Engineer: One tryptophan stands out on this target, a SMI1/KNR4 family protein from bacteria. It sits in a loop where a binder can reach its broad ring. What surrounds it, and what are we starting from? Here are the two chains.

Target: MPFPVDPDRIDTAERSLAFRFPPAWRRALQQRNGGEFVLNGEDWSIHPVWDDSDRKRAGRTANHVARETEQARKWHGFPAAAIALANNGHGDLLIVLPGSSSVCRWDHEEALIEEQGDLDPLTLADNDTDD
Starting binder, 90 residues: MSSFNGFISEKTAYRFLSRFGVDDAEELERLARELVERTSRGSMEEKREAFAEAFREFAAYLAERFDLDLEAVEEQADMLIRMYLRRLSR

Folding the sequences together gives this model.
């Protein structure tokens, strides 16, 4: 279920991460602050930005991108500068490094990194939004 | 951290339980071990059912213990259960 978020919350997340979301990703967060999409045949759940404007939103955004990134950076083999944009529901993460237009799959069991392509707006449009 | 019962590892269980925003590592470790234990027996179908039941129970427990919004936590738990069970089917 999409829950629009105030753009100021997205700005706060960007400052916290020292990272600028690509425009398409930012629009997706603003319109539905989360959701799922498919990339290379794999389902990904987007990490939202933190929104504590009420208790329900705070609960729905508890796995926010800044927290998930901070926690992931403590794991063995996770690149120290990477941003954890999404998870695949099995512990793996979709990551991006600052200054890169590419996203990578980070495998939590073997700490392997596999390039997945560009952070393409069309990839986000392929989301499976049926919950 | 890699005890695997043929269904879910303790590491993965911990990560799922941590997504509700609780930072109490001891509670999360305890519940992760219990989730692994509850999914250690039976057919794959029985393990899937045990997982869904236990995970919902643990999510509700965390919501009460840490004063989280129960409806939001239940919605998140259902999403995580669906995502995990769907991946096991692939």
């Amino acid at each position: 279920m999409p829950f629009p978020v105030d753009p100021d919350r997205i700005d706060t997340a960007e400052r916290s991460l020292a990272f600028r979301f690509p425009p398409a990703w930012r629009r997706a967060l603003q319109q539905r602050n989360g959701g799922e999409f498919v990339l290379n045949g794999e389902d990904w759940s987007i990490h939202p930005v933190w929104d504590d404007s009420d208790r329900k939103r705070a609960g729905r955004t508890a796995n926010h991108v800044a927290r998930e990134t901070e926690q992931a950076r403590k794991w063995h083999g996770f690149p120290a500068a990477a941003i954890a944009l999404a998870n695949n529901g099995h512990g793996d993460l979709l990551i991006v490094l600052p200054g890169s237009s590419s996203v990578c799959r980070w495998d939590h069991e073997e700490a392997l990194i596999e390039e997945q392509g560009d952070l393409d707006p069309l990839t986000l449009a392929d989301n499976d939004t049926d919950d | 951290m890699s005890s695997f019962n043929g269904f879910i590892s303790e590491k993965t269980a911990y990560r799922f339980l941590s997504r509700f925003g609780v930072d109490d590592a001891e509670e999360l470790e305890r519940l992760a071990r219990e989730l692994v234990e509850r999914t250690s027996r039976g057919s794959m179908e029985e393990k899937r059912e045990a997982f869904a039941e236990a995970f919902r129970e643990f999510a509700a427990y965390l919501a009460e213990r840490f004063d989280l919004d129960l409806e939001a936590v239940e919605e998140q738990a259902d999403m995580l259960i669906r995502m995990y069970l769907r991946r096991l089917s692939r």

Analyst: That is the target's Trp75, with the target's His108 close by. A second loop, target Asn88 to Gly91, adds a histidine and two glycines. To one side lies a basic helical face with Arg55, Lys56, Arg60 and Arg67; to the other, strands carrying the acids Glu36, Glu42 and Asp43. The binder covers all this mainly with its helix 1 and helix 4. Every structure and every binding effect discussed here is a computer prediction; nothing was measured.

Engineer: Start on binder helix 4. Ala72 packs on the target's Lys56 and Gly59, and the mutation is A72S. Does a small hydroxyl change anything?

Analyst: Hardly. Predicted binding is about level with the starting design, which stays the incumbent. Ser72 hydrogen-bonds to the backbone of target Lys56 and still packs on Gly59, but binder Glu75 loses its salt bridge with Lys56. Those shifts may roughly cancel.

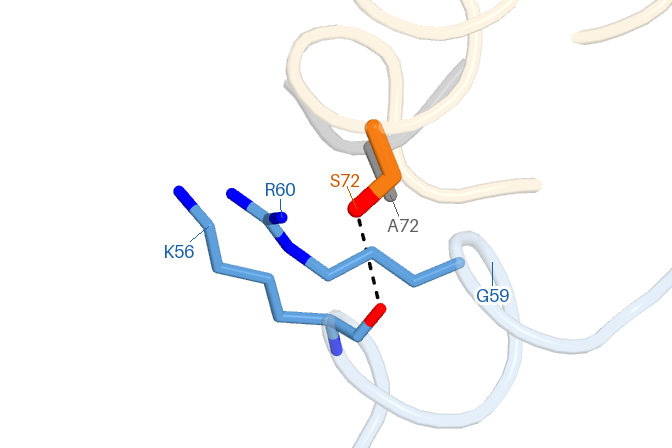
Close-up of A72S, with the old side chain in gray, the new one in orange and target residues Lys56, Gly59 and Arg60 in blue. These views use one predicted model apiece and draw its polar contacts as dashes; a bond that most other predictions lack is treated as absent in the text.

Engineer: Next is F20M. Phe20 is in a binder loop and makes only slight contact with the target's Ala62. What happens when the ring becomes a flexible chain?

Analyst: Predicted affinity stays about the same, so the incumbent is kept. Met20 grazes Ala62 just as Phe20 did. Both are large and nonpolar, which probably makes the swap easy to absorb.

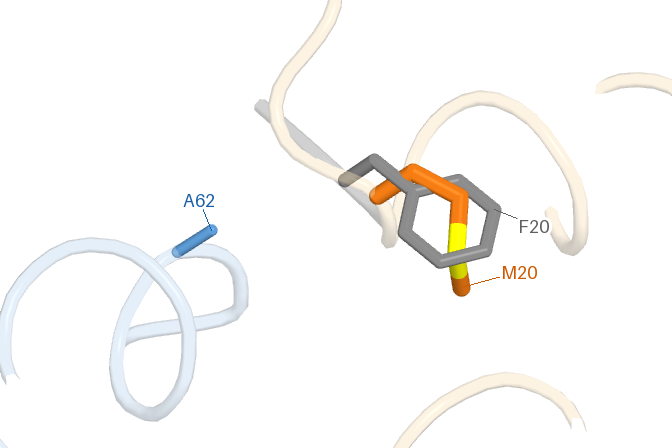
Close-up of F20M beside target residue Ala62.

Engineer: Now the acidic strands. Arg86, on binder helix 4, forms salt bridges with target Glu36 and Asp43. The mutation is R86L. Can a greasy side chain stand in?

Analyst: This design is predicted to bind worse than the incumbent, and it is dropped. The model gives no reliable placement for the variant, so its new contacts can't be described. A plausible reason is that leucine offers nothing to two acids.

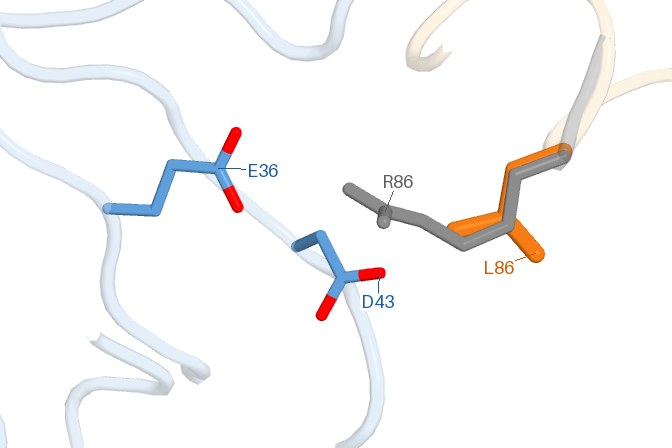
Close-up of R86L, the variant laid onto the earlier design's pose, near target residues Glu36 and Asp43.

Engineer: At the basic end, Asp69 sits in a binder loop against target Arg55 and Lys56. D69K reverses its charge. How does that fare?

Analyst: Predicted binding is far weaker, and the incumbent remains. Again the prediction doesn't settle on a dependable arrangement, so there are no new contacts to report. Like charges are the likely trouble: a lysine here would face an arginine and another lysine.

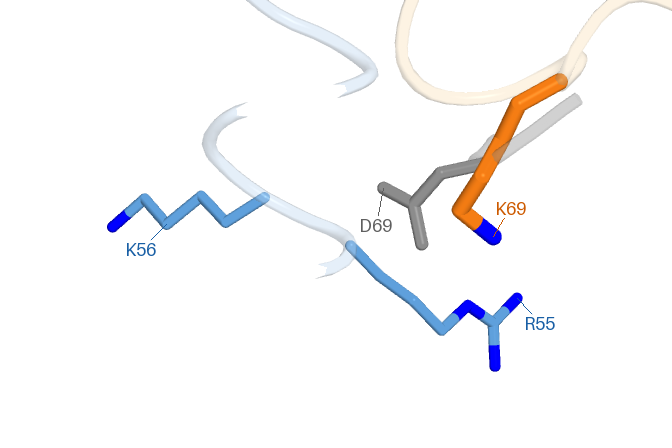
Close-up of D69K with target residues Arg55 and Lys56.

Engineer: Back to helix 1. Arg19 of the binder packs on target Asn63 and Asn87 and has a salt bridge with target Glu68. R19Q gives up that charge. Is it a fair trade?

Analyst: More than fair, according to the model: predicted affinity rises by a large margin, and R19Q becomes the incumbent. Gln19 hydrogen-bonds to both asparagines and packs on Asn63, while the salt bridge disappears. The inference is that a neutral, polar amide suits this asparagine-lined spot better than a full charge does.

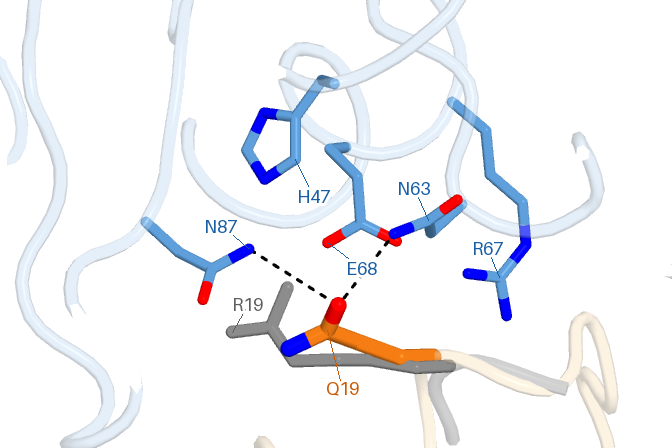
Close-up of R19Q with target residues His47, Asn63, Arg67, Glu68 and Asn87.

Engineer: With Gln19 in place, the next mutation is V22Y. Val22 is in the loop after helix 1, and its backbone hydrogen-bonds to target Arg67. Does a bulky aromatic side chain matter if the backbone does the work?

Analyst: It seems to. V22Y is predicted to weaken binding, so the incumbent doesn't change. Yet Tyr22 keeps the same backbone hydrogen bond to Arg67, and the contacts don't show where the loss comes from.

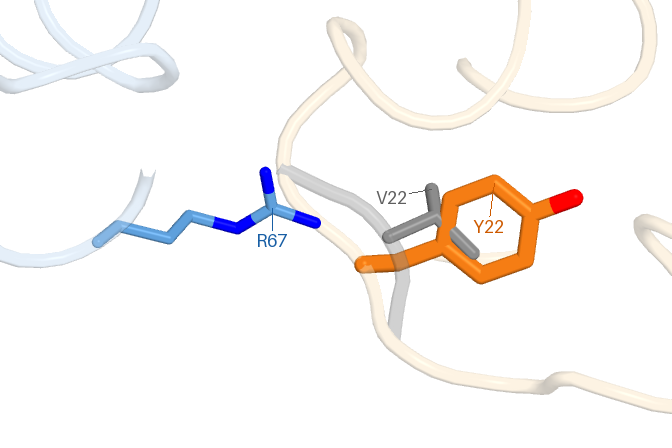
Close-up of V22Y with target residue Arg67.

Engineer: Then M79R, on binder helix 4. Met79 makes only faint contact with the target's Glu36 and Ser45. What does a long, charged side chain do there?

Analyst: It is predicted to strengthen binding, and the design carrying both R19Q and M79R is the new incumbent. Arg79 hydrogen-bonds to target Ser45, although binder Arg82 lets go of its salt bridge with Glu36. A polar group probably suits this polar, acidic patch better than methionine does.

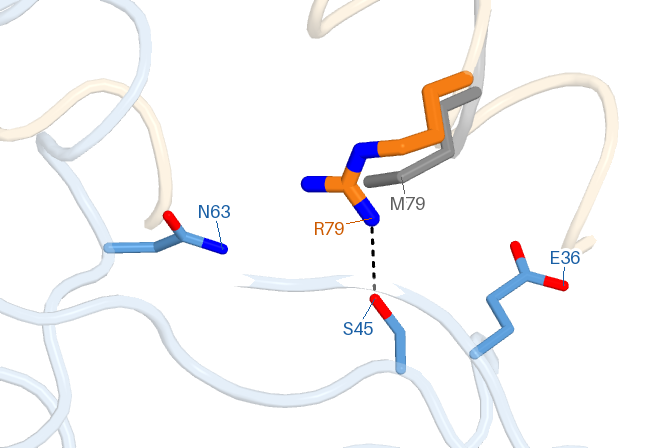
Close-up of M79R with target residues Glu36, Ser45 and Asn63.

Engineer: One turn earlier on that helix, Glu75 holds a salt bridge with target Arg60. E75R flips the sign. What follows?

Analyst: Predicted binding is weaker than the incumbent's, and the mutation is not kept. Arg75 lies along target Arg60, placing like charge beside like charge, which is the likely cost. Elsewhere, Arg79 loses its hydrogen bond to Ser45, while Arg82 regains its salt bridge with Glu36.

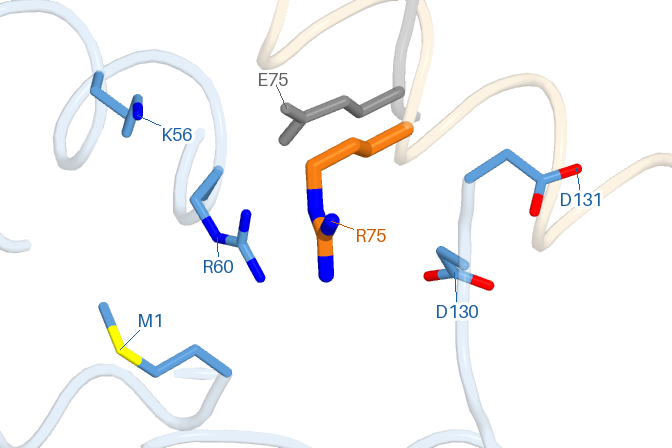
Close-up of E75R with target residues Met1, Lys56, Arg60, Asp130 and Asp131.

Engineer: Its neighbor Gln76 lightly touches target Gly59, Arg60 and Asn63. Q76E puts an acid near that arginine. Does the opposite charge pay off?

Analyst: No; this design is predicted to bind worse, and the incumbent holds. Glu76 keeps only a light touch on Asn63 and forms no salt bridge with Arg60. Nearby gains, such as Gln19 hydrogen-bonding to target Asn87, don't account for the drop, so the cause stays open.

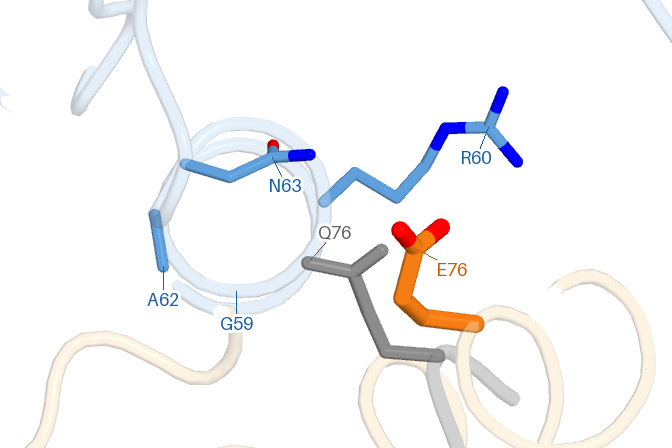
Close-up of Q76E with target residues Gly59, Arg60, Ala62 and Asn63.

Engineer: Position 86 returns with R86A. In the incumbent, Arg86 still pairs with target Glu36 and Asp43. What if the side chain is simply cut short?

Analyst: Predicted affinity is about unchanged, and the incumbent stays. Ala86 has no lasting contact with the target, but binder Arg82 forms a salt bridge with Glu36, which may make up for part of the loss. R86L did worse, though it was tried before R19Q and M79R were in place, so the two aren't a clean comparison.

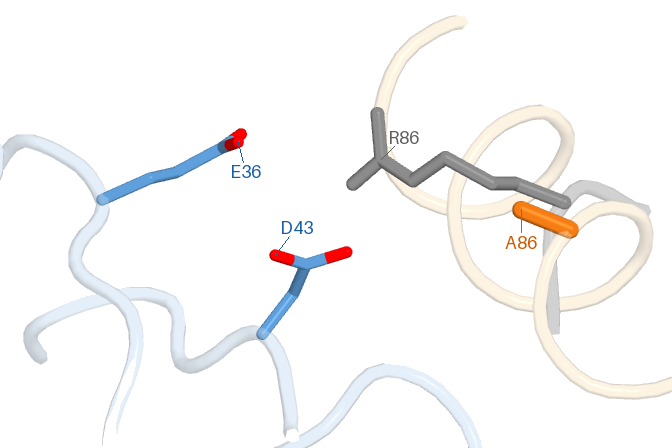
Close-up of R86A with target residues Glu36 and Asp43.

Engineer: Phe20 comes up again too, still only brushing target Ala62. This time the mutation is F20V. Is it another easy swap?

Analyst: Far from it: predicted binding is much weaker, and F20V is set aside. Val20 brushes Ala62 as before, and contacts appear elsewhere, including a hydrogen bond from Gln76 to target Asn63. The interface doesn't explain the fall. Valine is smaller than phenylalanine or methionine, so lost bulk is one possible reason.

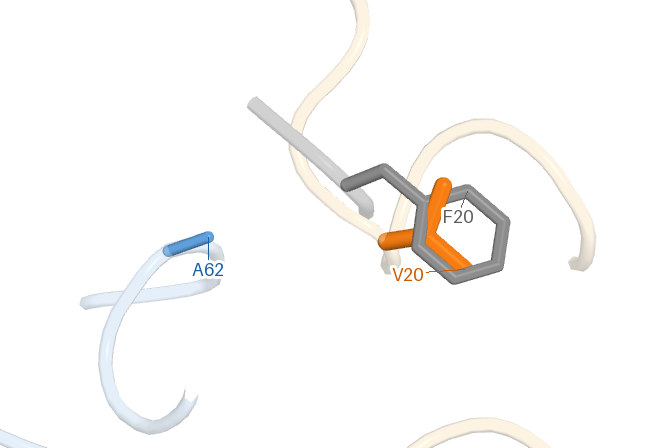
Close-up of F20V beside target residue Ala62.

Engineer: Gln76, with its light contacts to Gly59, Arg60 and Asn63, now gets the shorter acid, Q76D. Does length change the picture?

Analyst: This one is predicted to bind far worse, so the incumbent is untouched. Asp76 grazes Gly59 and Arg60 but makes no salt bridge. Gln19 also loses its contacts with target Asn63, and Asp69 its packing on Lys56. Whether those shifts cause the drop is unclear, but both acids tried at 76 are predicted to hurt.

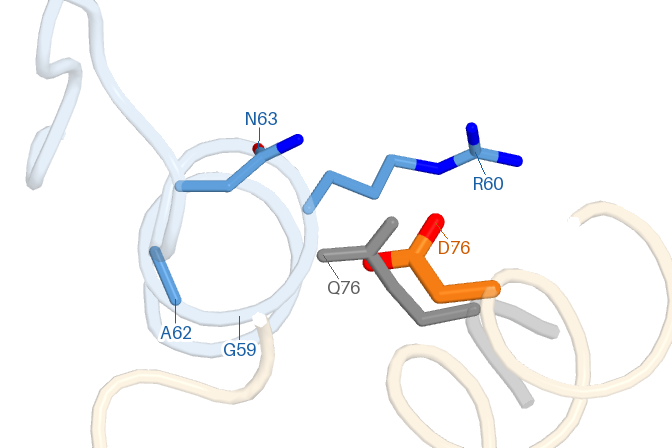
Close-up of Q76D with target residues Gly59, Arg60, Ala62 and Asn63.

Engineer: Now the tryptophan itself. Lys11, on binder helix 1, packs on target Trp75 and His108. K11F would set an aromatic ring against them. Is that an improvement?

Analyst: Not a visible one. Predicted binding is on a par with the incumbent, which is retained. Phe11 packs on the same two residues, so one packing surface seems to have replaced another.

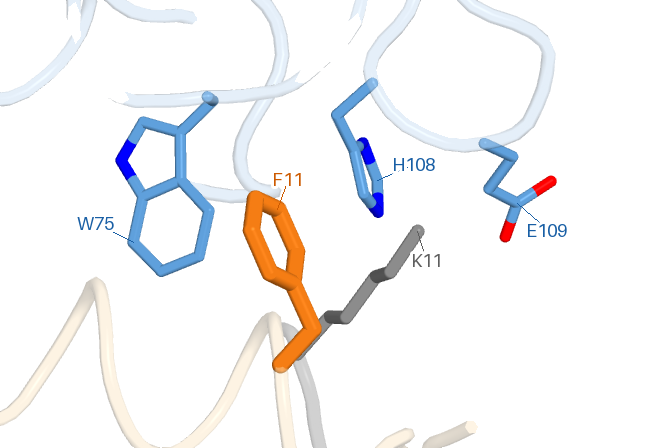
Close-up of K11F with target residues Trp75, His108 and Glu109.

Engineer: At the binder's C-terminal end, Arg90 has a salt bridge with target Asp43. R90Q removes the charge. How much does that cost?

Analyst: Little or nothing: predicted affinity barely moves, and the incumbent stands. Gln90 finds no stable partner on the target. Arg86 loses its salt bridge with Glu36 while Arg82 gains one there, so the neighboring arginines may be covering for one another.

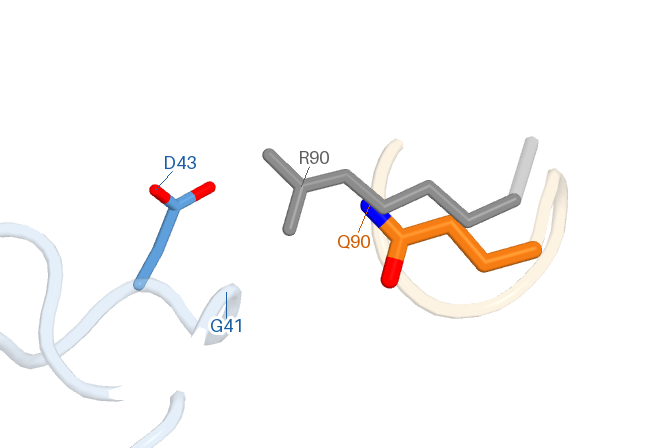
Close-up of R90Q with target residues Gly41 and Asp43.

Engineer: Asp23, in the loop after helix 1, pairs with target Arg67 through a salt bridge. D23V swaps it for a nonpolar side chain. Is this charge as expendable?

Analyst: The model says no. Predicted binding weakens greatly, and the incumbent keeps its aspartate. Val23 has no firm contact with the target, and the likely reason is that Arg67 loses its charged partner.

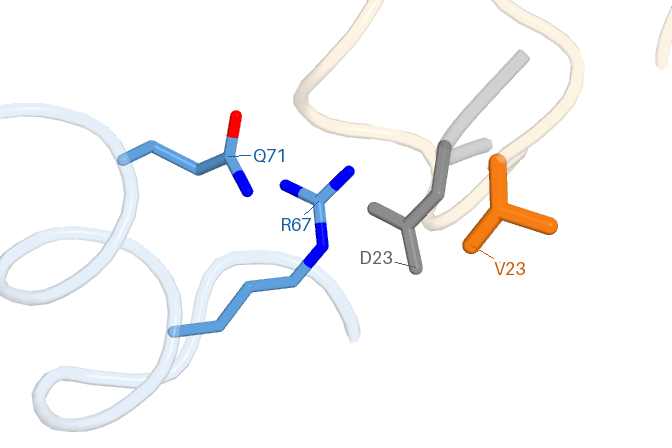
Close-up of D23V with target residues Arg67 and Gln71.

Engineer: Lys11 once more, packed on Trp75 and His108, this time with K11L. Does an aliphatic side chain do what the ring didn't?

Analyst: The result is level again, with no clear predicted change and no new incumbent. Leu11 packs on the same pair. Lysine, phenylalanine and leucine all appear acceptable here.

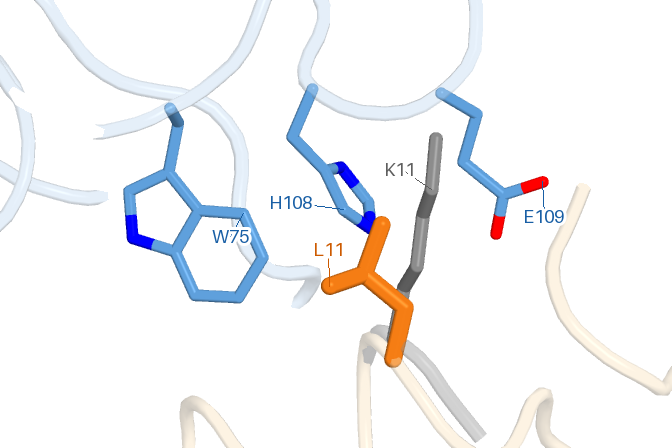
Close-up of K11L with target residues Trp75, His108 and Glu109.

Engineer: And R90M, which again takes away the salt bridge to target Asp43, but with a nonpolar replacement?

Analyst: Predicted affinity is essentially the same, so the incumbent remains. Met90 has no steady contact with the target, and Arg82 again picks up Glu36. As with R90Q, this charge looks dispensable.

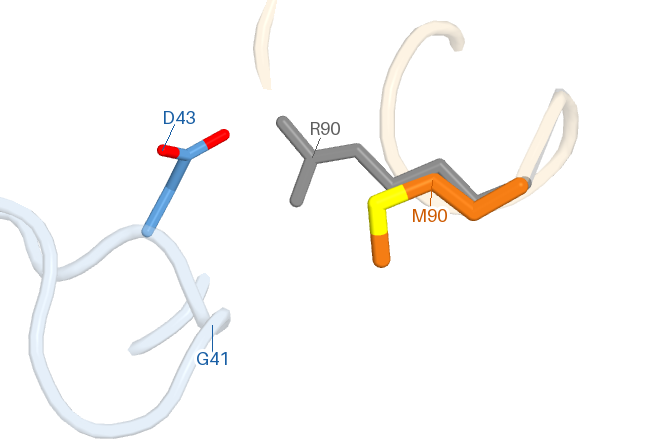
Close-up of R90M with target residues Gly41 and Asp43.

Engineer: Next, R15W on helix 1. Arg15 packs on target Trp75 and Gly91 and hydrogen-bonds to the backbone of Gly91. Can a large aromatic side chain justify losing that bond?

Analyst: It can: the design is predicted to bind better and becomes the incumbent. Trp15 leaves Trp75 and packs across target Asn87, Gly89, His90 and Gly91. A broad ring probably covers this glycine-rich loop well. Gln19 shifts too, trading its contacts with Asn63 for a hydrogen bond to target Glu68.

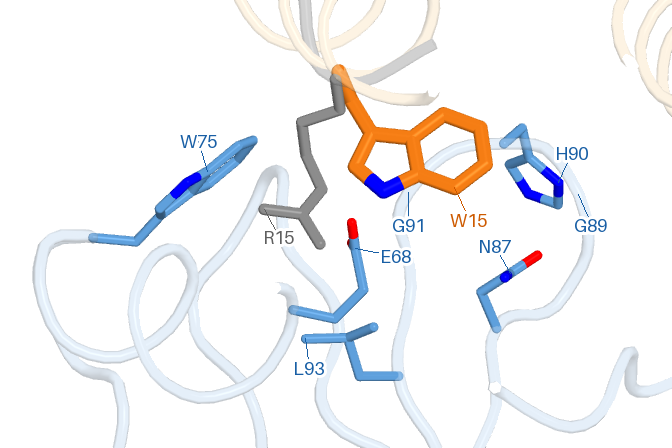
Close-up of R15W with target residues Glu68, Trp75, Asn87, Gly89, His90, Gly91 and Leu93.

Engineer: Which design stands at the end, then?

Analyst: The one carrying R19Q, M79R and R15W, predicted to bind far better than the starting design.

Final binder: MSSFNGFISEKTAYWFLSQFGVDDAEELERLARELVERTSRGSMEEKREAFAEAFREFAAYLAERFDLDLEAVEEQADRLIRMYLRRLSR

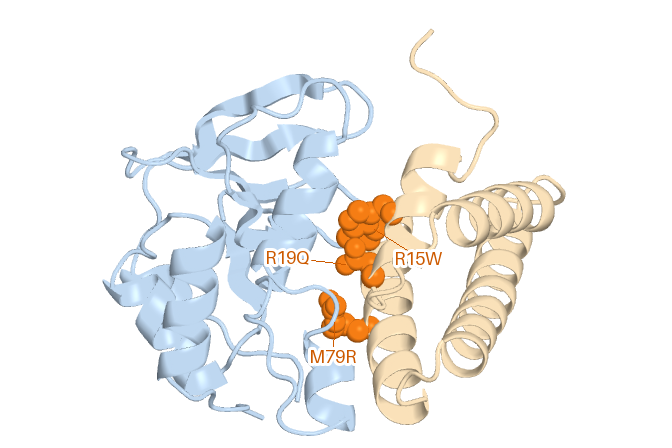
The whole final complex, target in pale blue and binder in pale orange, with side chains that differ from the start shown as orange spheres.

Engineer: What does this target want from a binder?

Analyst: The predictions favor acids facing the basic side. Asp23 opposite target Arg67 and Asp69 beside Arg55 and Lys56 matter most among those tested, and Glu75 near Arg60 also helps. Avoid positive charge at 69 and 75. An acid isn't welcome everywhere, though: Gln76 is better left neutral, for reasons the contacts don't reveal.

Helix 1 favors a broad aromatic at 15, over the target's glycine loop, and a neutral amide at 19. That glutamine's partners change once Trp15 arrives, so its benefit shouldn't be pinned to one hydrogen bond. Position 11 needs only something that packs on Trp75 and His108.

Toward the acidic strands, arginine at 79 is favored. Arg90 can be replaced, and Arg86 can shrink to alanine in the later background, while leucine there looked worse in the earlier one. Position 72 tolerates serine. Finally, treat residues with few contacts carefully: Val22 is preferred over tyrosine, and Phe20 tolerates methionine but not valine.